# Single substitutions in a nanobody directed at PhoP

The target was the OmpR-family response regulator PhoP of Williamwhitmania taraxaci, possibly a single domain of it: MVNLAEIIFKRLTVSKSILVIDDSITNLVLLEAVMEEEGYKTILATGVTEGLKIMRSQMPALVLLDLLMPKNSGIDFLEAIANDKQIKDIPVFVITAAVQEEYQHKVIELGAKEFFTKPIDLKKLITRVKTII

The starting binder was a nanobody, numbered here sequentially along its chain: QVQLQESGGGLVQAGGSLRLSCAASGTTSLINGIGWYRQAPGKERELVAGITRDGTLVYADSVKSRFTISRDNAKNTVYLQMNSLKPEDTAVYYCAASVRTPRNDEYWGQGTQVTVSS

Co-folded model of the target and the binder:
Amino acid sequence: MVNLAEIIFKRLTVSKSILVIDDSITNLVLLEAVMEEEGYKTILATGVTEGLKIMRSQMPALVLLDLLMPKNSGIDFLEAIANDKQIKDIPVFVITAAVQEEYQHKVIELGAKEFFTKPIDLKKLITRVKTII
Amino acid sequence: QVQLQESGGGLVQAGGSLRLSCAASGTTSLINGIGWYRQAPGKERELVAGITRDGTLVYADSVKSRFTISRDNAKNTVYLQMNSLKPEDTAVYYCAASVRTPRNDEYWGQGTQVTVSS
């Protein structure tokens, strides 16, 4: 049996998980390798339906979302998160191909915590991940 | 991988003080927390005090106000100051590091004996 202090300490020191949502296996594997090298657990999803299910069941500390999954599915995903009290406070970093400033403004307005354009500056990404979680 | 080395144990009279040190080496930037644990003969090992990467302190009720955990980041060393020692504090004291890996790996020192005479 463990005392209360030990329970609290174990919760405070558990490794955090990062959900990566991208329909490209190459991008998923790249981000998995980068994040696990920094000591984070990773969970991979190829689509937004799978991603939402994982967010609800596993409550990751951060989501990396590739909005280039075409036809605005990433916008709808951000709206779904914002309207779900369980998961709305989980930070989301959006990663996408170079787009206009107006698009960047829209995803931040919809609740994205940060926005990254491809090709990804991995050092910047890692720095921001460590700052946020 | 992380390596931990405890020091500072010994024999001390009741009411006395000891300071334990836990020196960490290896991939110390991945440490999420370091805890001091103790195990007395015939008893289960228990957390005594812990310090997280962000500096949050946790203490077992049995040692609260008598023991203080602290850290020197420049030396990668965590200290346990033990004051007002009682014979009931007699145990082997271990430091352990919780490391940021996908499996939540833990690394343990070999332990240092603390004996408090009445």

The site comprised a helical stretch of the target bearing A5, E6, F9, K10, L12 and T13, the following loop at V14 and S15, and the neighbouring segment from E36 to K41. The nanobody's framework and CDR2 lay against the helical stretch, CDR1 met T13, and CDR3 reached across the loop to the neighbouring segment. All structures and outcomes here were computed, and remain plausible predictions untested by experiment. Each step made one substitution in the incumbent, the best design up to that point.

## Step 1: G35→L

G35, in the binder's CDR1, only grazed the target's F9. With G35→L in place, predicted binding fell sharply. No reliable complex emerged, probably because leucine needed room that glycine had left for the aromatic ring.

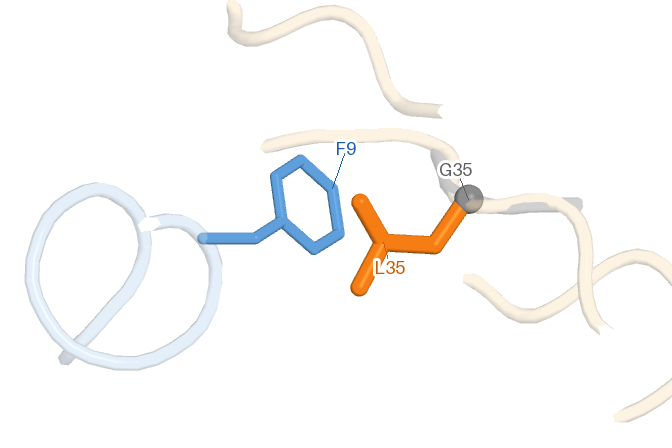
G35→L overlaid on the earlier pose near target F9, with the old side chain gray, the new one orange and target residues blue. These views use one predicted model apiece and draw its polar contacts as dashes; some don't hold up in repeat predictions, and the text doesn't count them.

## Step 2: S98→P

S98, in CDR3, rested against the target's T13. The prediction for S98→P was that binding stayed about level. Proline touched both T13 and F9, but the binder's V58 lost its contact with F9, so the gain and loss may have cancelled. Serine was retained.

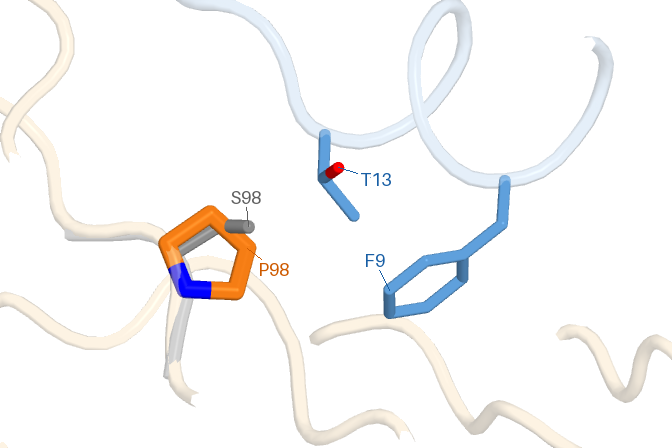
S98→P beside target F9 and T13, with the old binder overlaid on the new pose.

## Step 3: N32→Q

N32, in CDR1, lay against the target's T13 and hydrogen-bonded to its backbone. Following N32→Q, the modelled complex showed essentially unchanged binding. The longer amide kept the packing but not the hydrogen bond, suggesting that this bond contributed little. The substitution was not adopted.

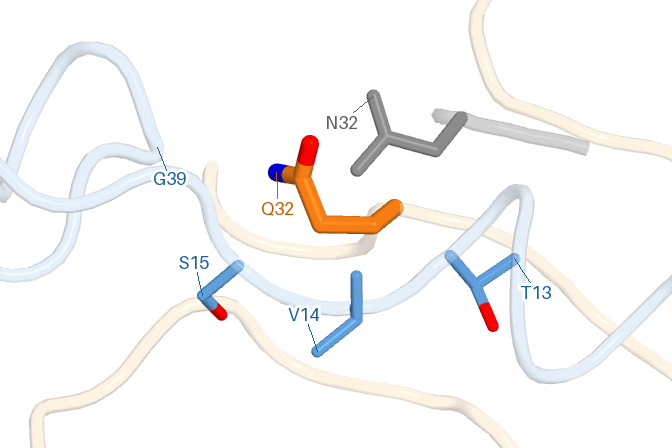
N32→Q with target T13, V14, S15 and G39.

## Step 4: T56→I

T56, in CDR2, made only glancing contact with the target's L12. The T56→I variant was predicted to bind about as well as the incumbent. Isoleucine settled against L12, a natural hydrophobic partner, although the binder's R100 lost contact with target Y40. With no net benefit, threonine stayed.

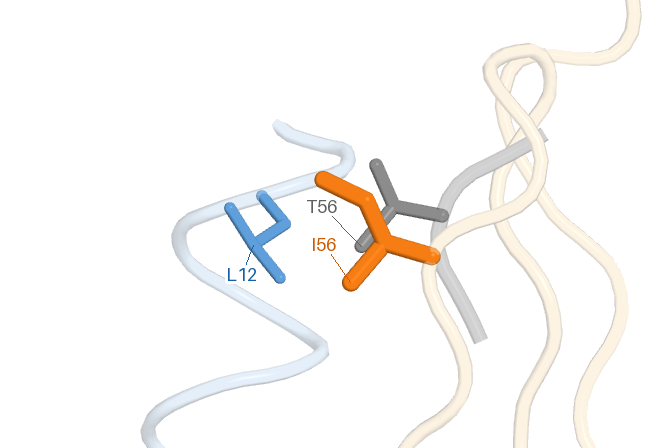
T56→I next to target L12.

## Step 5: T101→S

T101, in CDR3, hydrogen-bonded through its backbone to the target's S15. The computed outcome of T101→S was no appreciable change in engagement. Serine kept that bond and added a backbone-to-backbone bond with target G39, while the binder's N104 stopped packing against S15. The threonine methyl group seemed dispensable, but the starting design remained the incumbent.

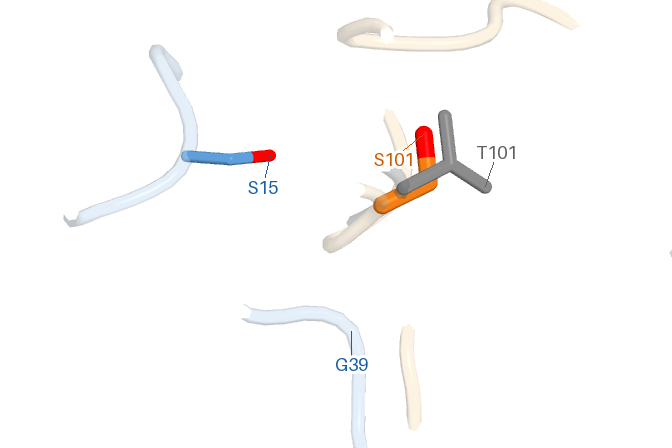
T101→S with target S15 and G39.

## Step 6: L30→R

L30, in CDR1, scarcely reached the target's E38. Once L30→R was made, the binder was expected to grip the target more tightly. Arginine packed against E38, formed a salt bridge with it and hydrogen-bonded to the backbone of target E37. A long, positively charged side chain apparently suited this acidic helix end, outweighing the loss of packing between the binder's N104 and target S15. This variant became the incumbent.

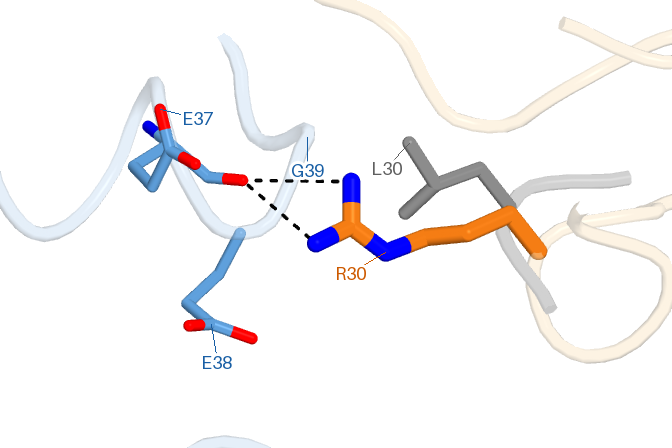
L30→R with target E37, E38 and G39.

## Step 7: G50→R

G50, in CDR2, lay at the margin of contact with the target's F9. With G50→R in place, predicted binding dropped far below that of the incumbent, and no credible pose was found. There was probably no space for a large side chain so close to the ring.

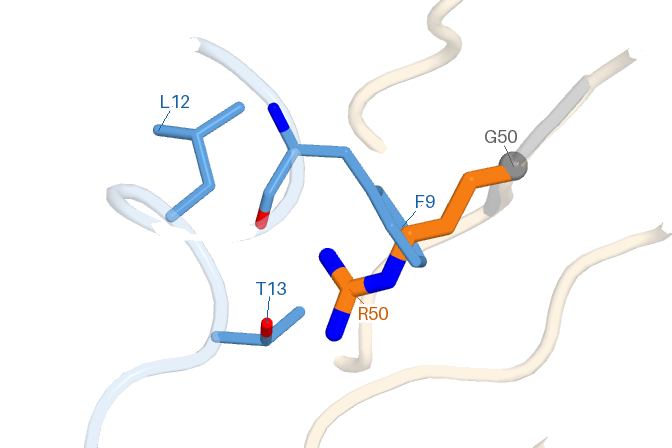
G50→R overlaid on the earlier pose, with target F9, L12 and T13.

## Step 8: T52→S

T52, in CDR2, packed against the target's F9 and L12. For T52→S, the prediction was that binding was flat. Serine only brushed those residues, and a hydrogen bond from the binder's Y37 to target K10 disappeared. The binder's T56 now packed against L12, however, which may have compensated. Threonine was kept.

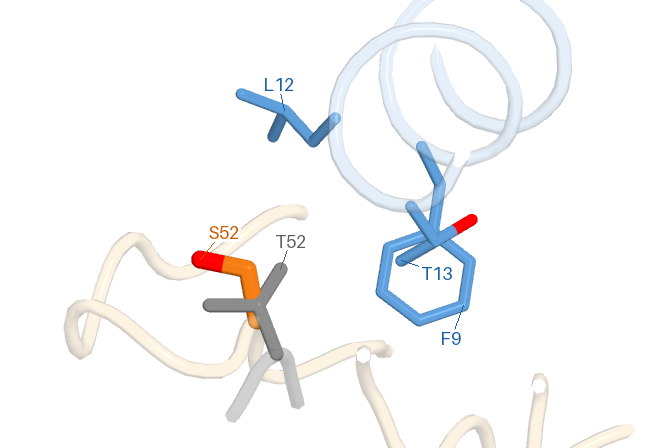
T52→S with target F9, L12 and T13.

## Step 9: T52→I

The same threonine, seated against target F9 and L12, was next replaced by isoleucine. Following T52→I, modelled binding was severely impaired, and the binder could not be placed with confidence. Since serine had been tolerated, the position seemed either to limit size or to require a hydroxyl group, despite its hydrophobic partners.

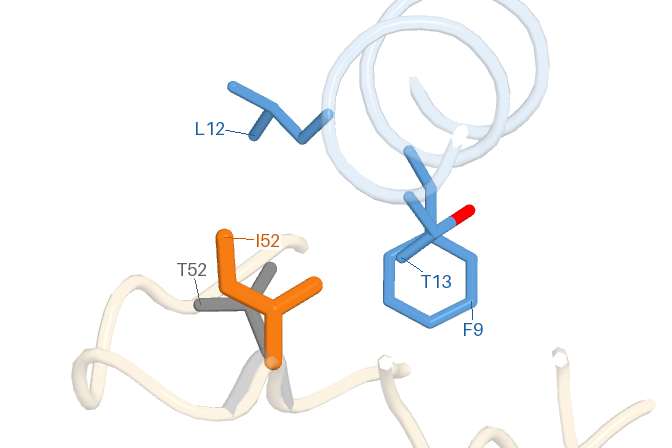
T52→I overlaid on the earlier pose, with target F9, L12 and T13.

## Step 10: G33→Y

G33, in CDR1, lightly touched the target's F9 and T13. The G33→Y variant was predicted to be a far weaker binder than the incumbent. It yielded no dependable pose, most likely because the tyrosine ring crowded the target helix, although the loop may also have needed glycine's backbone freedom.

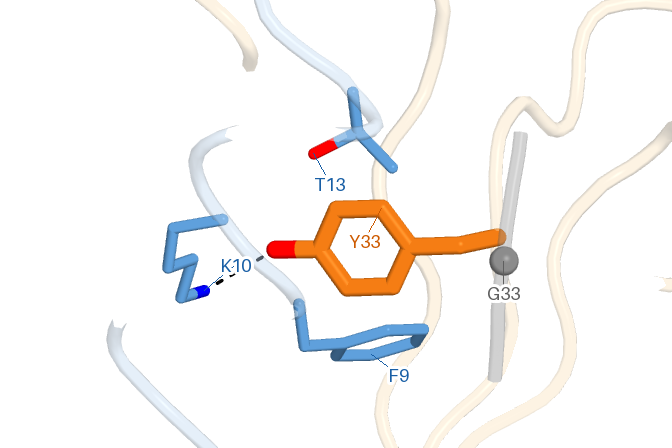
G33→Y with target F9, K10 and T13.

## Step 11: R100→K

In the incumbent, R100 of CDR3 lay against the target's G39 and Y40 and hydrogen-bonded to the backbone of E38, close to the like charge of K130. The computed outcome of R100→K was a loss of engagement.

Lysine kept the packing and hydrogen-bonded to Y40, and the binder's N104 regained its packing on target S15. However, the bond to the E38 backbone vanished, as did the salt bridge from the binder's R30 to E38. Positive charge alone therefore seemed insufficient, and arginine was retained.

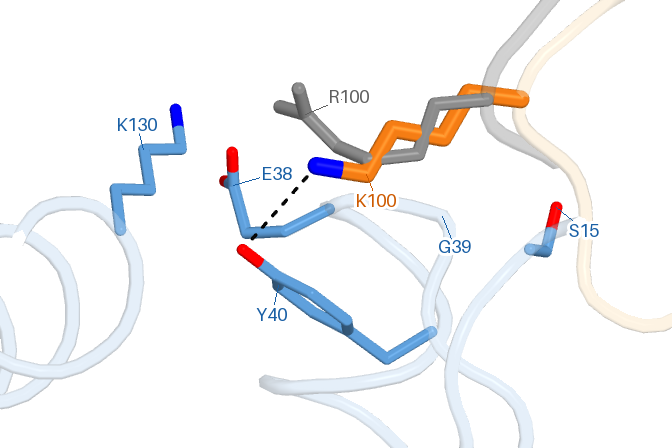
R100→K with target S15, E38, G39, Y40 and K130.

## Step 12: G50→V

Valine was then placed at the binder's G50, which just reached target F9. Once G50→V was made, the binder was expected to hold the target far more loosely, and no convincing complex formed. With a modest hydrophobic residue faring as poorly as arginine, lack of space was a likelier explanation than charge.

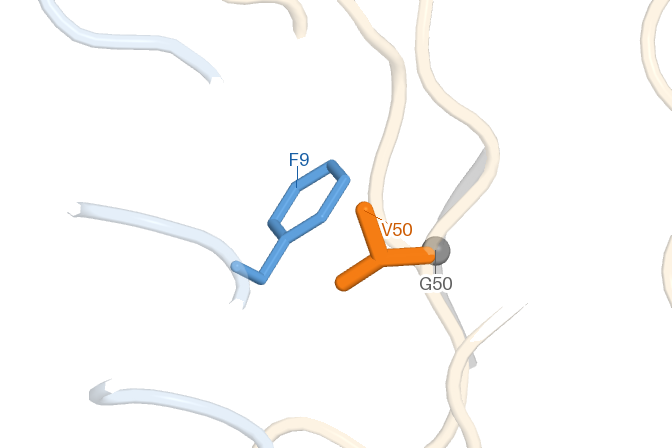
G50→V overlaid on the earlier pose near target F9.

## Step 13: V99→Y

V99, in CDR3, had only marginal contact with the target's S15. With V99→Y in place, predicted binding stayed level. Tyrosine remained just as peripheral, although the binder's S98 gained a hydrogen bond to target T13. The side chain probably pointed away from the interface, and the substitution was not carried forward.

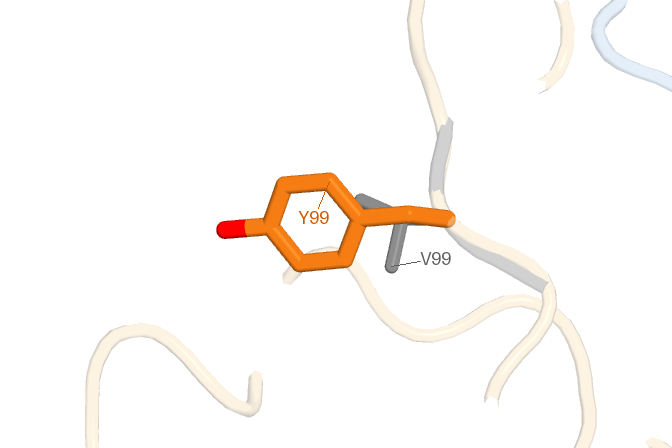
V99→Y, with no target residue close enough to be drawn.

## Step 14: R100→V

This substitution returned to the binder's R100, which bonded to the target's E38 backbone and lay along G39 and Y40. The prediction for R100→V was that binding was steeply down.

Valine touched only G39. The binder's R30 again lost its salt bridge to target E38, and N32 lost its packing on target T13, although N104 recovered its packing on target S15. Compared with lysine, this suggested that reach toward Y40 mattered, and that avoiding the positive charge near target K130 was poor compensation.

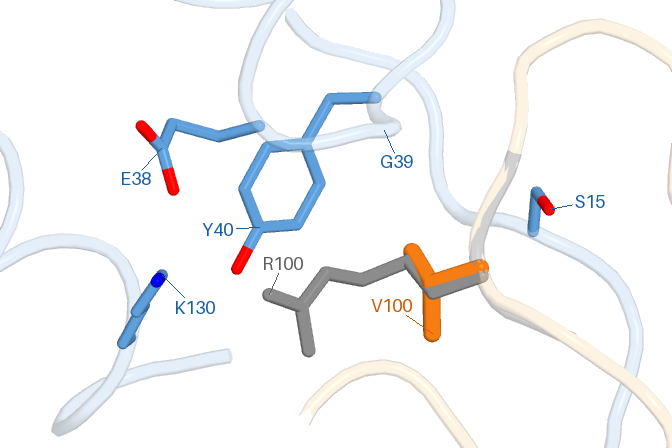
R100→V with target S15, E38, G39, Y40 and K130.

## Step 15: G35→F

The binder's G35, barely in contact with target F9, was replaced by phenylalanine. Following G35→F, the complex showed greatly impaired binding in the prediction, with no trustworthy pose. Aromatic rings can stack favourably, but here, as with leucine, there appeared to be no room for the side chain.

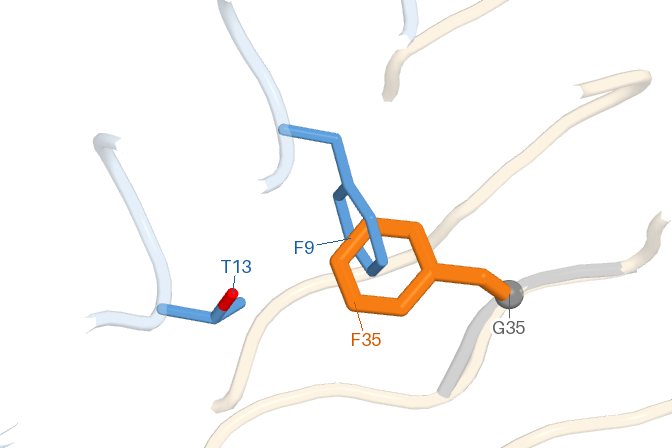
G35→F overlaid on the earlier pose, with target F9 and T13.

## Step 16: N104→D

N104, in CDR3, packed against the target's V14 and hydrogen-bonded to both the backbone and side chain of S15. The N104→D variant was predicted to be a stronger binder than the incumbent. Aspartate, almost identical in shape, preserved those contacts and added a salt bridge to target K41, the likely source of the gain. The new incumbent carried L30→R/N104→D.

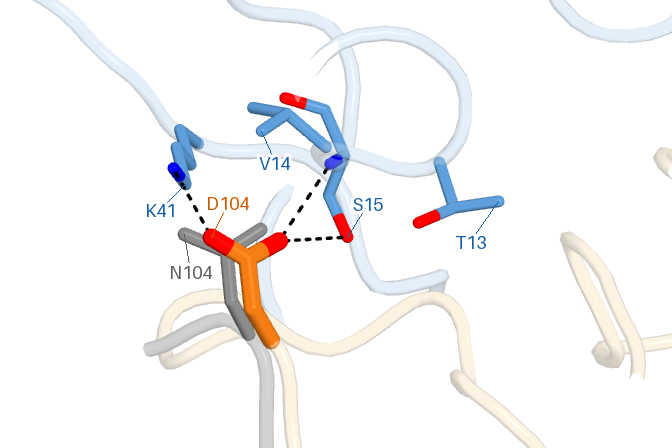
N104→D with target T13, V14, S15 and K41.

## Step 17: T56→V

The binder's T56 still only skimmed target L12. The computed outcome of T56→V was no real change in engagement. Valine made equally slight contact, and the binder's S98 lost its packing on target T13. As with isoleucine, greater hydrophobicity seemed to offer little here, and the incumbent stood.

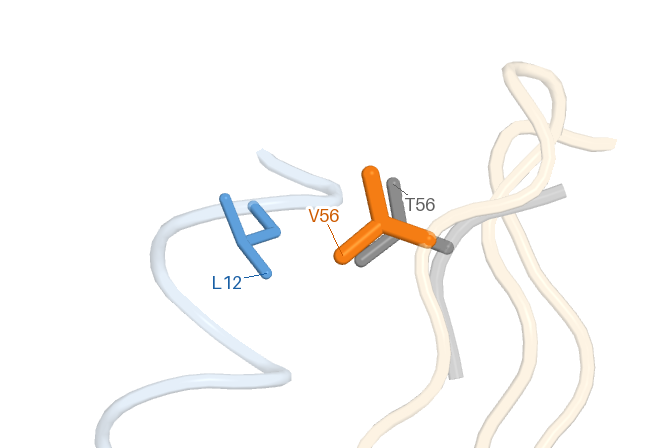
T56→V next to target L12.

## Step 18: T101→G

The binder's T101 now made backbone hydrogen bonds to both S15 and G39 of the target. Once T101→G was made, the binder was expected to grip far more loosely than the incumbent.

Glycine kept the S15 bond but lost that to G39. The binder's R30 also lost its packing and salt bridge with target E38, and P102 no longer rested on target E36. Because serine had been tolerated earlier, a small side chain may have steadied CDR3, whereas glycine left it too flexible.

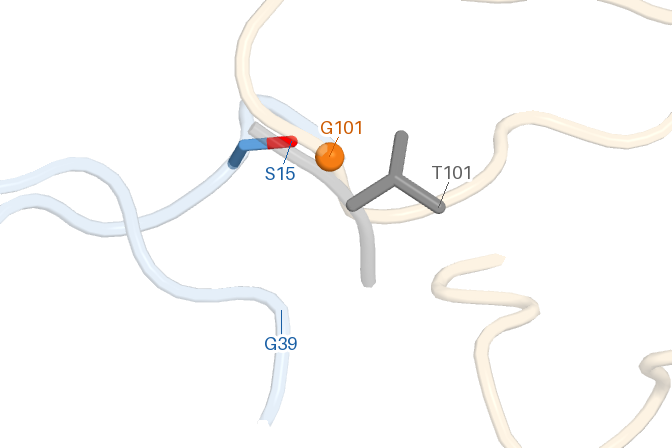
T101→G with target S15 and G39.

## The L30→R/N104→D design

The best design overall carried L30→R/N104→D and was predicted to bind far better than the starting nanobody, with moderate confidence in its modelled interface.

Its sequence was: QVQLQESGGGLVQAGGSLRLSCAASGTTSRINGIGWYRQAPGKERELVAGITRDGTLVYADSVKSRFTISRDNAKNTVYLQMNSLKPEDTAVYYCAASVRTPRDDEYWGQGTQVTVSS

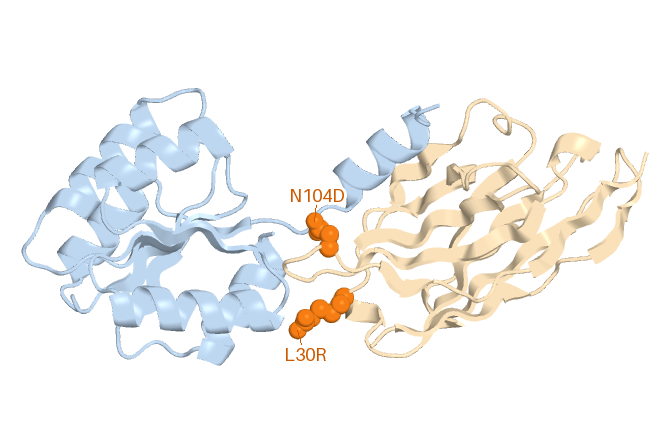
The whole final complex, with the target pale blue, the binder pale orange and the side chains changed by L30→R/N104→D as orange spheres.

## What the target asked of a binder

The predictions favoured a close fit around the target's F9, supported by binder residues L47, T52 and V58. Nearby, they favoured glycine at binder positions 33, 35 and 50, where every larger residue tried left no reliable pose. Position 52 accepted threonine or serine, but not isoleucine. Slight contact in this region seemed to mark tight clearance, so added bulk was best avoided.

The predicted gains came from complementary charges: arginine at binder position 30 for target E38, and aspartate at 104 for target K41. The binder's E106 also paired with target K10 from the start, though it was never varied. Within CDR3, the predictions favoured arginine over lysine or valine at 100, reaching the target's E38 to Y40, and threonine or serine over glycine at 101, beside target S15 and G39. Binder positions 32, 56, 98 and 99 tolerated the substitutions tried, but offered no predicted advantage.